Target, a beta-lactamase-inhibitor-like PepSY-like domain-containing protein from Chitinophaga: MKKTVLFLTAALLSTQLLFAGTKELEASSKLKTALDKEFAGASAIKWYSDDNKTFMARFTLREHSVTAYFDGDGNLLATRRYIQEDQLPLVVANKLAKRYPEEKIRWVVEFQSEGSLVYYVTLENASSWKVIKATSSGSLTVHQNMKKA

Starting binder, a 93-residue minibinder: EESSISLEQKGDVLILKFKVNDEEVKEMEKFIKRLKKRLGDNFRAEKDGNTYTVKIKDFSNSEDAHAYIFNRLAITKDNFSILMAELEELLSQ

The predicted pose of the binder on its target:
Amino acid sequence: MKKTVLFLTAALLSTQLLFAGTKELEASSKLKTALDKEFAGASAIKWYSDDNKTFMARFTLREHSVTAYFDGDGNLLATRRYIQEDQLPLVVANKLAKRYPEEKIRWVVEFQSEGSLVYYVTLENASSWKVIKATSSGSLTVHQNMKKA
Amino acid sequence: EESSISLEQKGDVLILKFKVNDEEVKEMEKFIKRLKKRLGDNFRAEKDGNTYTVKIKDFSNSEDAHAYIFNRLAITKDNFSILMAELEELLSQ
């Protein structure tokens, strides 16, 4: 891979910031402070809100894409991030392999809300996607199914 | 009593069905108004009691968009405020 590609990529990112290609919410000083306190080192930060009461921040931290949700007072409500399959609790990974041996893991989402930690594992086969909700102790529930078109 | 969401996409039409509790009705009605103002003719909503069916036309052109949208909305469907924030970001494209 030639190094010259990196320069063009950086120019495209700068152009997106200048033109504001999506409708970004300018976050209050309180929200910016809360994000920095909870996720020091976050970069490429974008904020969204439908109701000006719940605020979603998308950002990069340690090369990972993270989404965090805050209330208007700067309290952290939830986080979600994509993780690798090998970051699942061993009991969850083992039960998934046993119960769904013919399905491919497409995404693993770590979701933390209100002091609880849940994993949403998206499984794929030729005809469908399935989202499994898993606790760290190995409780598995089919959360959602969708047939492929 | 308990709120829920279901979603389906048929071609370029995203179909969302929200069953909301009584405390959520006011916020749902505000959200419907914002969507109508924002999306105009691409937006349609029907109400049946506390159940709202929302249809959004021209939502996505990507062949992977269904899986991506499904994943984001499905993992947030149990928290109404978080779900609304996710949907706002998706519609801000």

The site is mostly strands, with aromatic side chains (Y69, Y82, W107, W129) near charged ones (R58, R80) and an acidic loop (D50, D51). The binder meets it mainly through helices 2 and 3. All structures and binding outcomes here come from computation, not measurement.

Each variant is compared with the parent, the best design so far. Mutated positions are the binder's, and their contact partners are the target's.

E88 in helix 3 lies near the like-charged D50. Does E88->D improve on the parent?

Prediction: It is a regression, and no reliable binding pose emerges. Aspartate keeps the negative charge on a shorter side chain, so it probably does nothing to ease the repulsion.

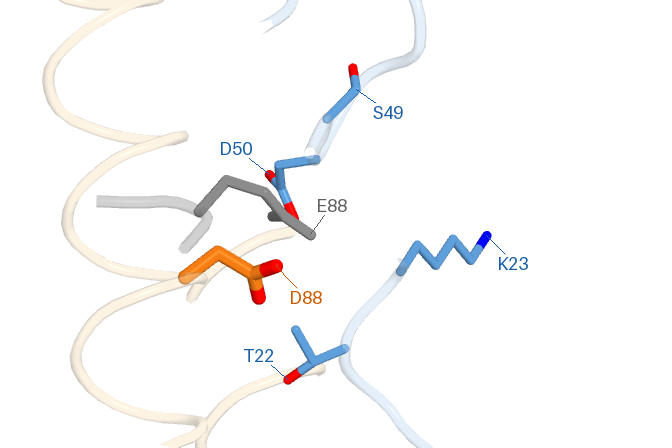
E88->D near target S49 and D50, with the old side chain gray, the new one orange and target residues blue. In every panel, a dashed line is a polar contact in that particular model; a bond that most other predictions lack is treated as absent in the text.

In helix 2, H66 grazes M146 and A67 rests against W107 and W129. What happens to affinity with H66->L and A67->V?

Prediction: Affinity falls sharply, and the binder's placement becomes uncertain. Branched valine may crowd the tryptophans, though either mutation could be responsible.

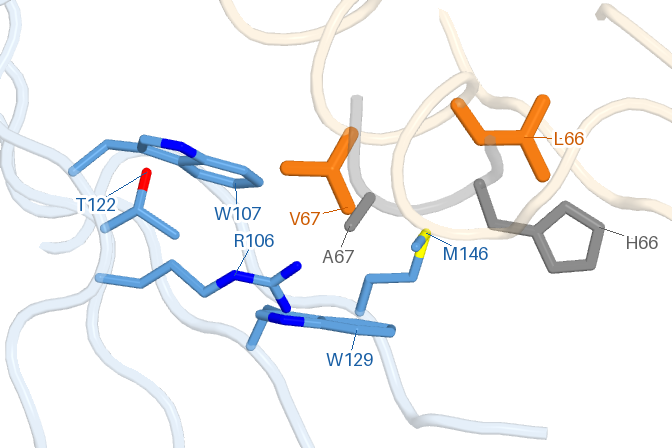
H66->L and A67->V, overlaid on the parent's pose, with target W107, W129 and M146.

R72 in helix 2 sits near the positive R58 and R80, while S81 in helix 3 touches T54. Is R72->M with S81->N favourable for binding?

Prediction: No, strongly unfavourable, with no dependable pose. Removing an apparent repulsion is not enough here, and the cause of the loss is unclear.

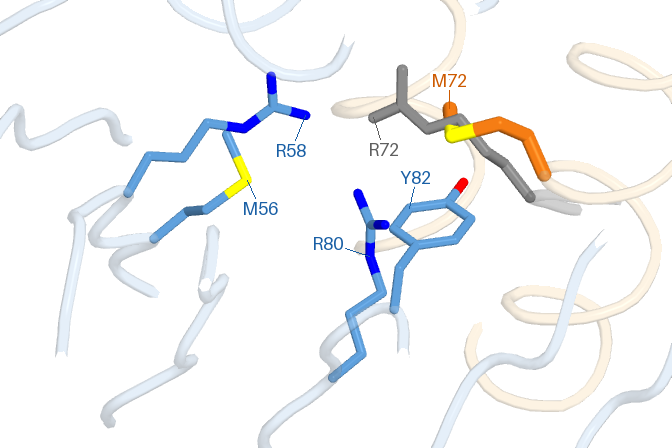
R72->M with target M56, R58, R80 and Y82.

In helix 1, R34 brushes D50 and D51, and R38 has no lasting contact. How does binding shift, if at all, with R34->K and R38->T?

Prediction: It shifts far downward, and the model cannot place the binder confidently. Less positive charge near the acidic loop may matter, but such faint contacts explain little.

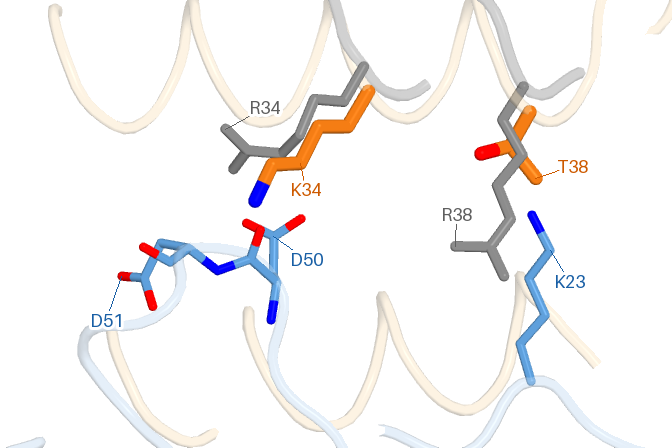
R34->K and R38->T, overlaid on the parent's pose, with target K23, D50 and D51.

Q9 in strand 1 makes no consistent contact with the target. Is Q9->F an improvement or a regression?

Prediction: A large improvement, and this variant becomes the parent. F9 packs against M146 and the binder repositions, bringing H66 and F70 onto W129 while S81 and M84 lose their contacts. An aromatic ring against methionine probably supplies a hydrophobic anchor that polar glutamine could not.

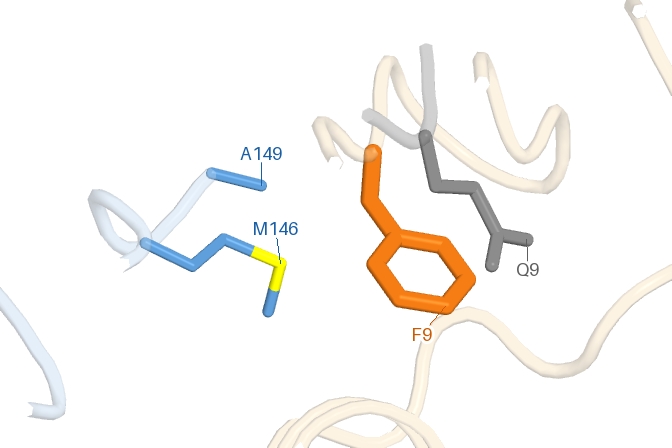
Q9->F with target M146 and A149.

L7 in strand 1 touches Q144. In helix 3, I82 contacts Y69 and L77, and A85 contacts T54. What do L7->F, I82->F and A85->I together do to affinity?

Prediction: Affinity rises, and all three are carried forward. F7 adds M146, F82 adds T54 and A78, and I85 adds S49 and M56. Larger hydrophobic side chains seem to fill spare room, though none can be credited individually.

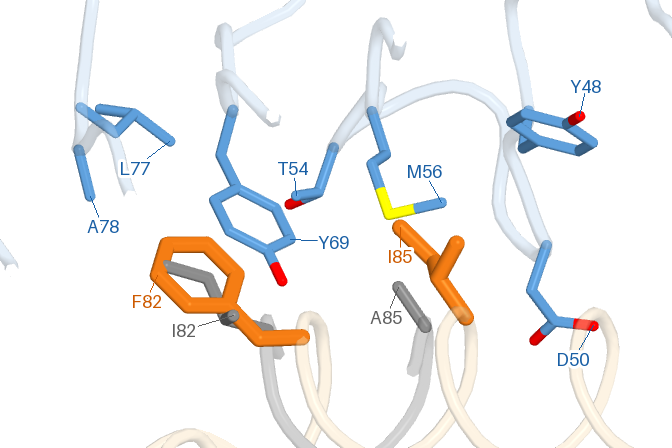
I82->F and A85->I with target T54, M56, Y69, L77 and A78.

In helix 2, N71 hydrogen-bonds to Y82 and T122 and lies against W107, while T76 barely reaches Y69. Does binding benefit from N71->M with T76->F?

Prediction: No, the pair is unfavourable. M71 still packs but loses the hydrogen bonds. F76 meets Y69, R80 and F111, yet the binder moves and strand 1 gives up contacts with Q144 and M146. The added packing apparently cannot repay these losses.

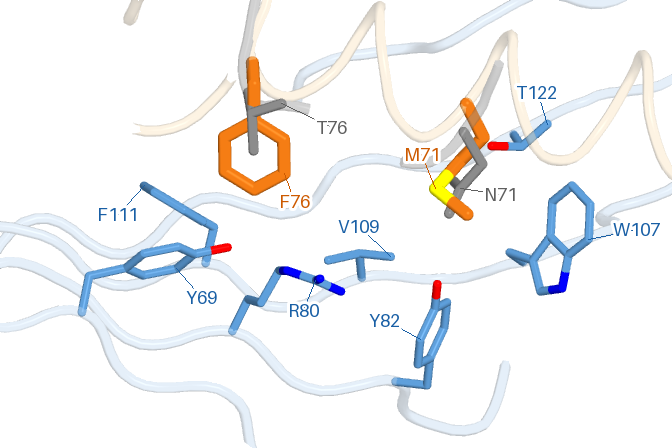
N71->M and T76->F with target Y69, R80, Y82, W107 and T122.

N71 bonds to Y82 and T122, and R72 is near R58 and R80. E86 in helix 3 hydrogen-bonds to Y69 and forms a salt bridge with R80. Which way does binding move with N71->A, R72->Q and E86->P?

Prediction: Far downward, with no trustworthy pose. Alanine and proline cannot make those side-chain bonds, and proline may distort the helix, but the effects cannot be separated.

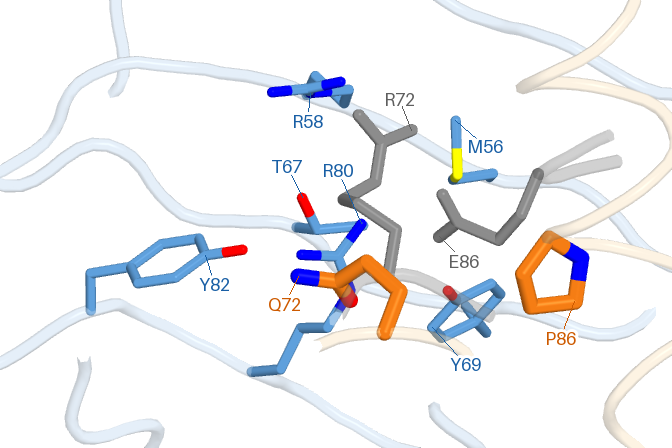
R72->Q and E86->P, overlaid on the parent's pose, with target R58, Y69 and R80.

N71 has its bonds to Y82 and T122, and E88 presses against the like-charged D50. Is the variant with N71->Q and E88->I better or worse than the parent?

Prediction: Better, and it becomes the new parent. Q71 keeps the Y82 hydrogen bond and packs against W107 and T122. I88 touches D50 without repelling it, and binder K77 gains hydrogen bonds to H143 and Q144. Retaining an amide and shedding a negative charge could each contribute.

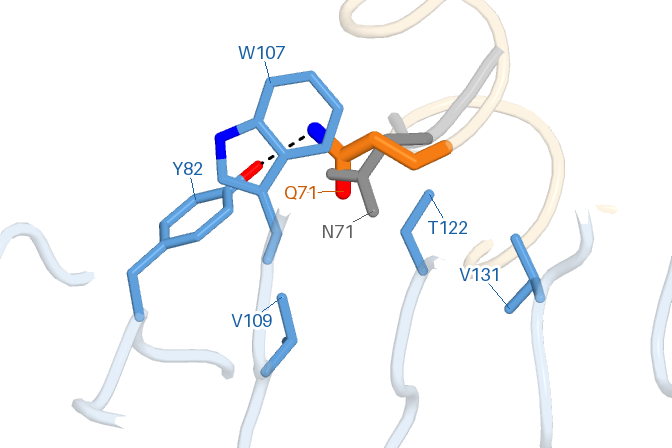
N71->Q with target Y82, W107 and T122.

In strand 1, I5 makes a backbone hydrogen bond with Q144, and F9 leans on M146. How does affinity respond to I5->V and F9->V?

Prediction: It drops steeply. Both contacts survive, but H66 leaves W129 and binder Y68 loses its bond to R58. Valine may be too small to replace the ring at position 9, although I5->V could share the blame.

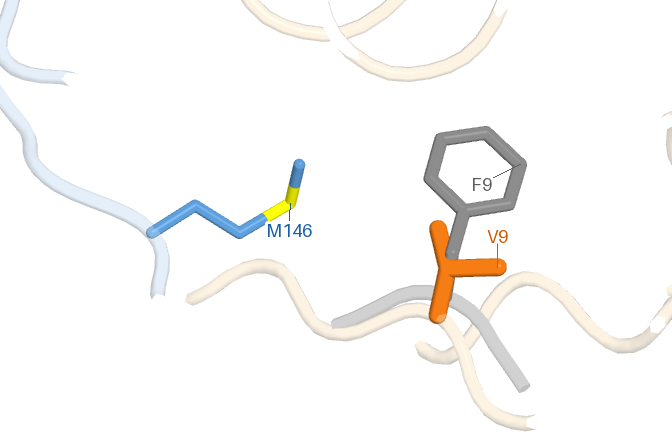
F9->V with target M146.

F70 in helix 2 nestles among W129, V131, Q144, N145 and M146. R72 is near R58 and R80, and I88 touches D50. Are F70->L, R72->M and I88->K favourable together?

Prediction: No, highly unfavourable. The pose changes, L70 retains only M146, and M72 hardly reaches R80. K88 gains a salt bridge with D50, which seems insufficient to offset the lost aromatic packing.

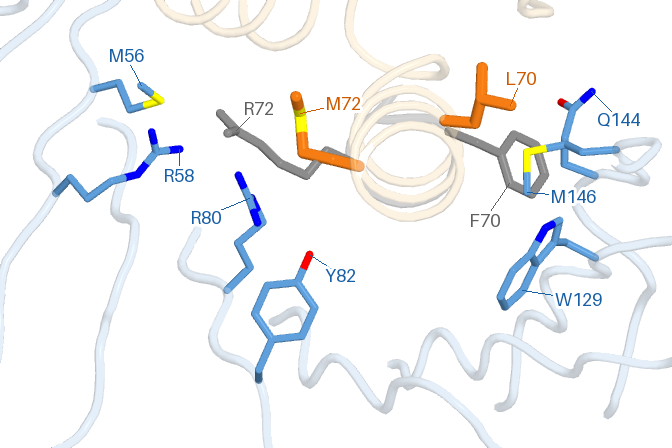
F70->L and R72->M with target R58, R80, W129 and M146.

I5 bonds to Q144 through the backbone, H66 lies against W129, and T76 skims Y69. Does binding shift with I5->L, H66->K and T76->A?

Prediction: It shifts downward. L5 keeps the backbone bond, but K66 leaves W129, A76 has no stable partner, and binder E63 loses its salt bridge with K148. Flexible lysine may substitute poorly for a ring beside tryptophan, though it is not tested alone.

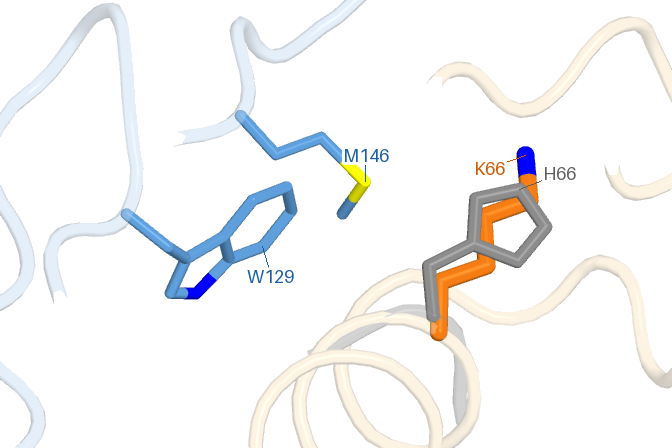
H66->K with target W129 and M146.

The parent's H66 rests on W129. Is H66->I by itself a step forward or back?

Prediction: A large step back. I66 still touches W129, but the F9 contact with M146 and the Y68 bond to R58 disappear. Since leucine and lysine also appear in weaker variants, histidine's flat, polar ring may help seat the binder.

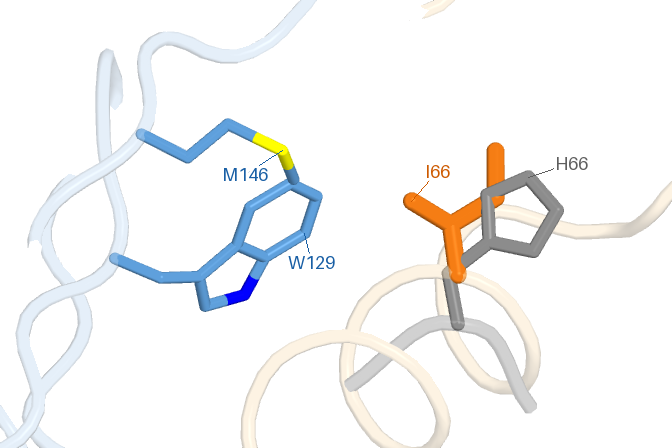
H66->I with target W129 and M146.

F70 occupies the patch around W129 and V131, while E86 bonds to Y69 and R80. What becomes of affinity with F70->Y and E86->V?

Prediction: It falls a long way, and the binder shifts. Y70 hydrogen-bonds to the N145 backbone but loses V131, and V86 has no steady partner. The hydroxyl may fit poorly, the missing acid may be costly, or both.

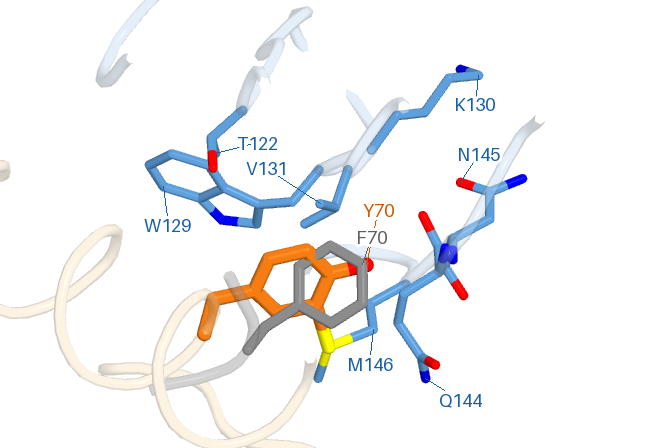
F70->Y with target W129, V131, N145 and M146.

F70 packs between W129 and M146, and F82 covers T54, Y69, L77 and A78. Do F70->G and F82->V favour binding?

Prediction: No, they weaken it greatly. G70 scarcely touches the target, V82 keeps only Y69, and strand 1 loses contacts as the pose moves. Removing both rings probably leaves gaps, and glycine may also loosen the helix.

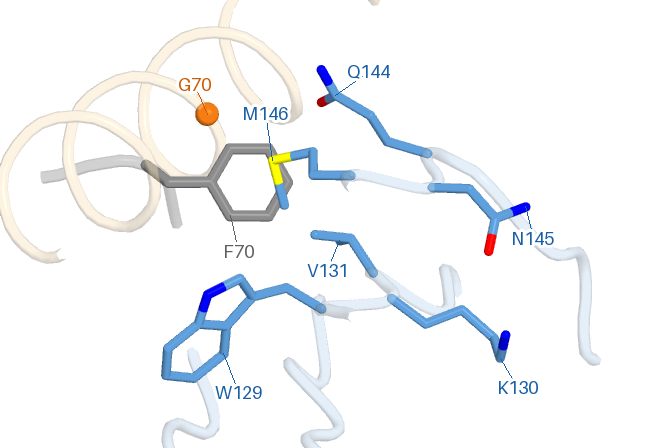
F70->G with target W129, V131, Q144 and M146.

E86 pairs with Y69 and R80. How does binding change, if at all, with E86->D?

Prediction: It stays about level, and the parent is retained. D86 keeps both the hydrogen bond and the salt bridge, although the H66 contact with W129 and the Y68 bond to R58 lapse. The carboxylate appears to matter more than side-chain length.

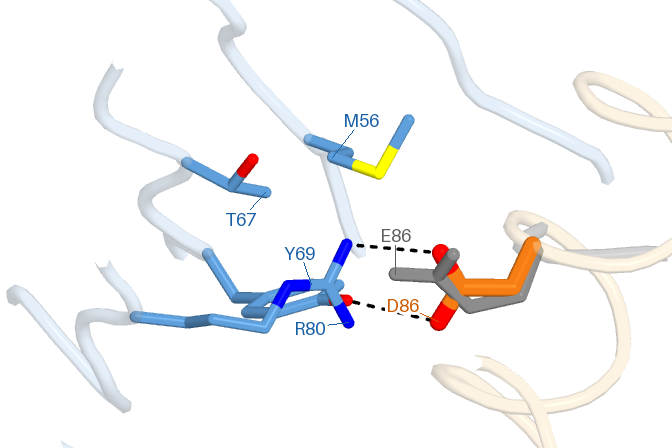
E86->D with target Y69 and R80.

Y68 in helix 2 hydrogen-bonds to R58 and packs against W107. Is Y68->R an improvement or a regression?

Prediction: A regression. R68 keeps W107 but loses the bond to R58, and strand 1 sheds contacts with Q144 and M146. Another positive charge probably suits this arginine-rich area poorly.

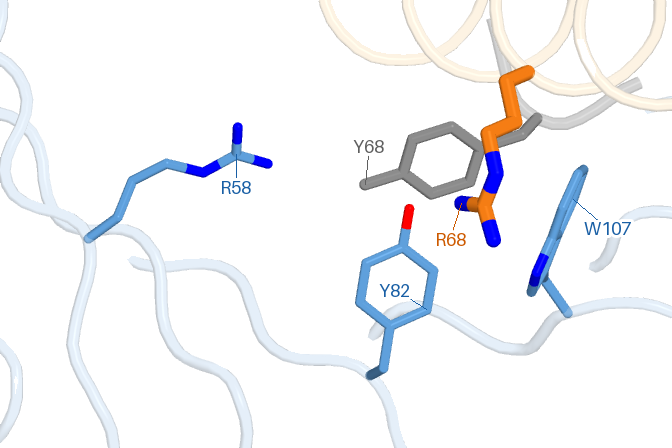
Y68->R with target R58, Y82 and W107.

The best design overall combines L7->F, Q9->F, N71->Q, I82->F, A85->I and E88->I. It has a confidently modelled interface and is predicted to bind far better than the starting binder.

Final binder: EESSISFEFKGDVLILKFKVNDEEVKEMEKFIKRLKKRLGDNFRAEKDGNTYTVKIKDFSNSEDAHAYIFQRLAITKDNFSFLMIELIELLSQ

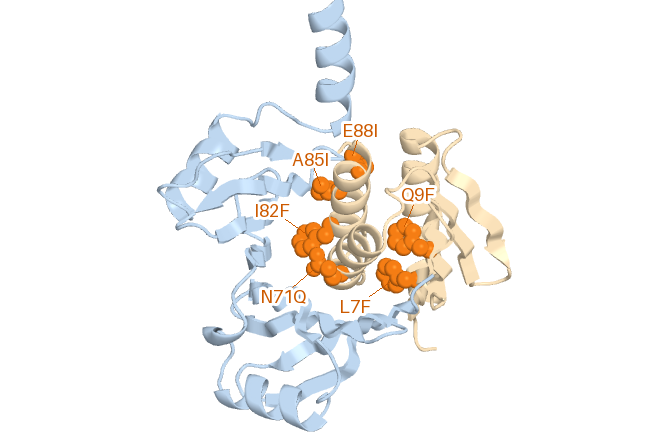
The final complex, with the target pale blue, the binder pale orange and side chains that differ from the start as orange spheres.

The predictions favour hydrophobic packing on both sides of the site. On one side, binder F7 and F9 cover target M146, with the clearest evidence for F9, while F70 lies among W129, V131 and M146. On the other, bulky F82 and I85 cover the area around target T54, M56 and Y69. Helix 2 appears to prefer histidine at 66, small alanine at 67 and tyrosine at 68, set against target W129 and W107.

The favoured polar groups are an amide at binder position 71 for target Y82, and an acid of either length at 86 for Y69 and R80. Near target D50, the best design has neutral isoleucine at 88 and arginines at 34 and 38, which form salt bridges with it.

The predictions argue against isoleucine at 66, arginine at 68 and aspartate at 88. With less certainty, because these mutations come in combinations, they also discourage shrinking the rings at 9, 70 and 82, adding a hydroxyl at 70, or replacing R72 despite its like-charged neighbours.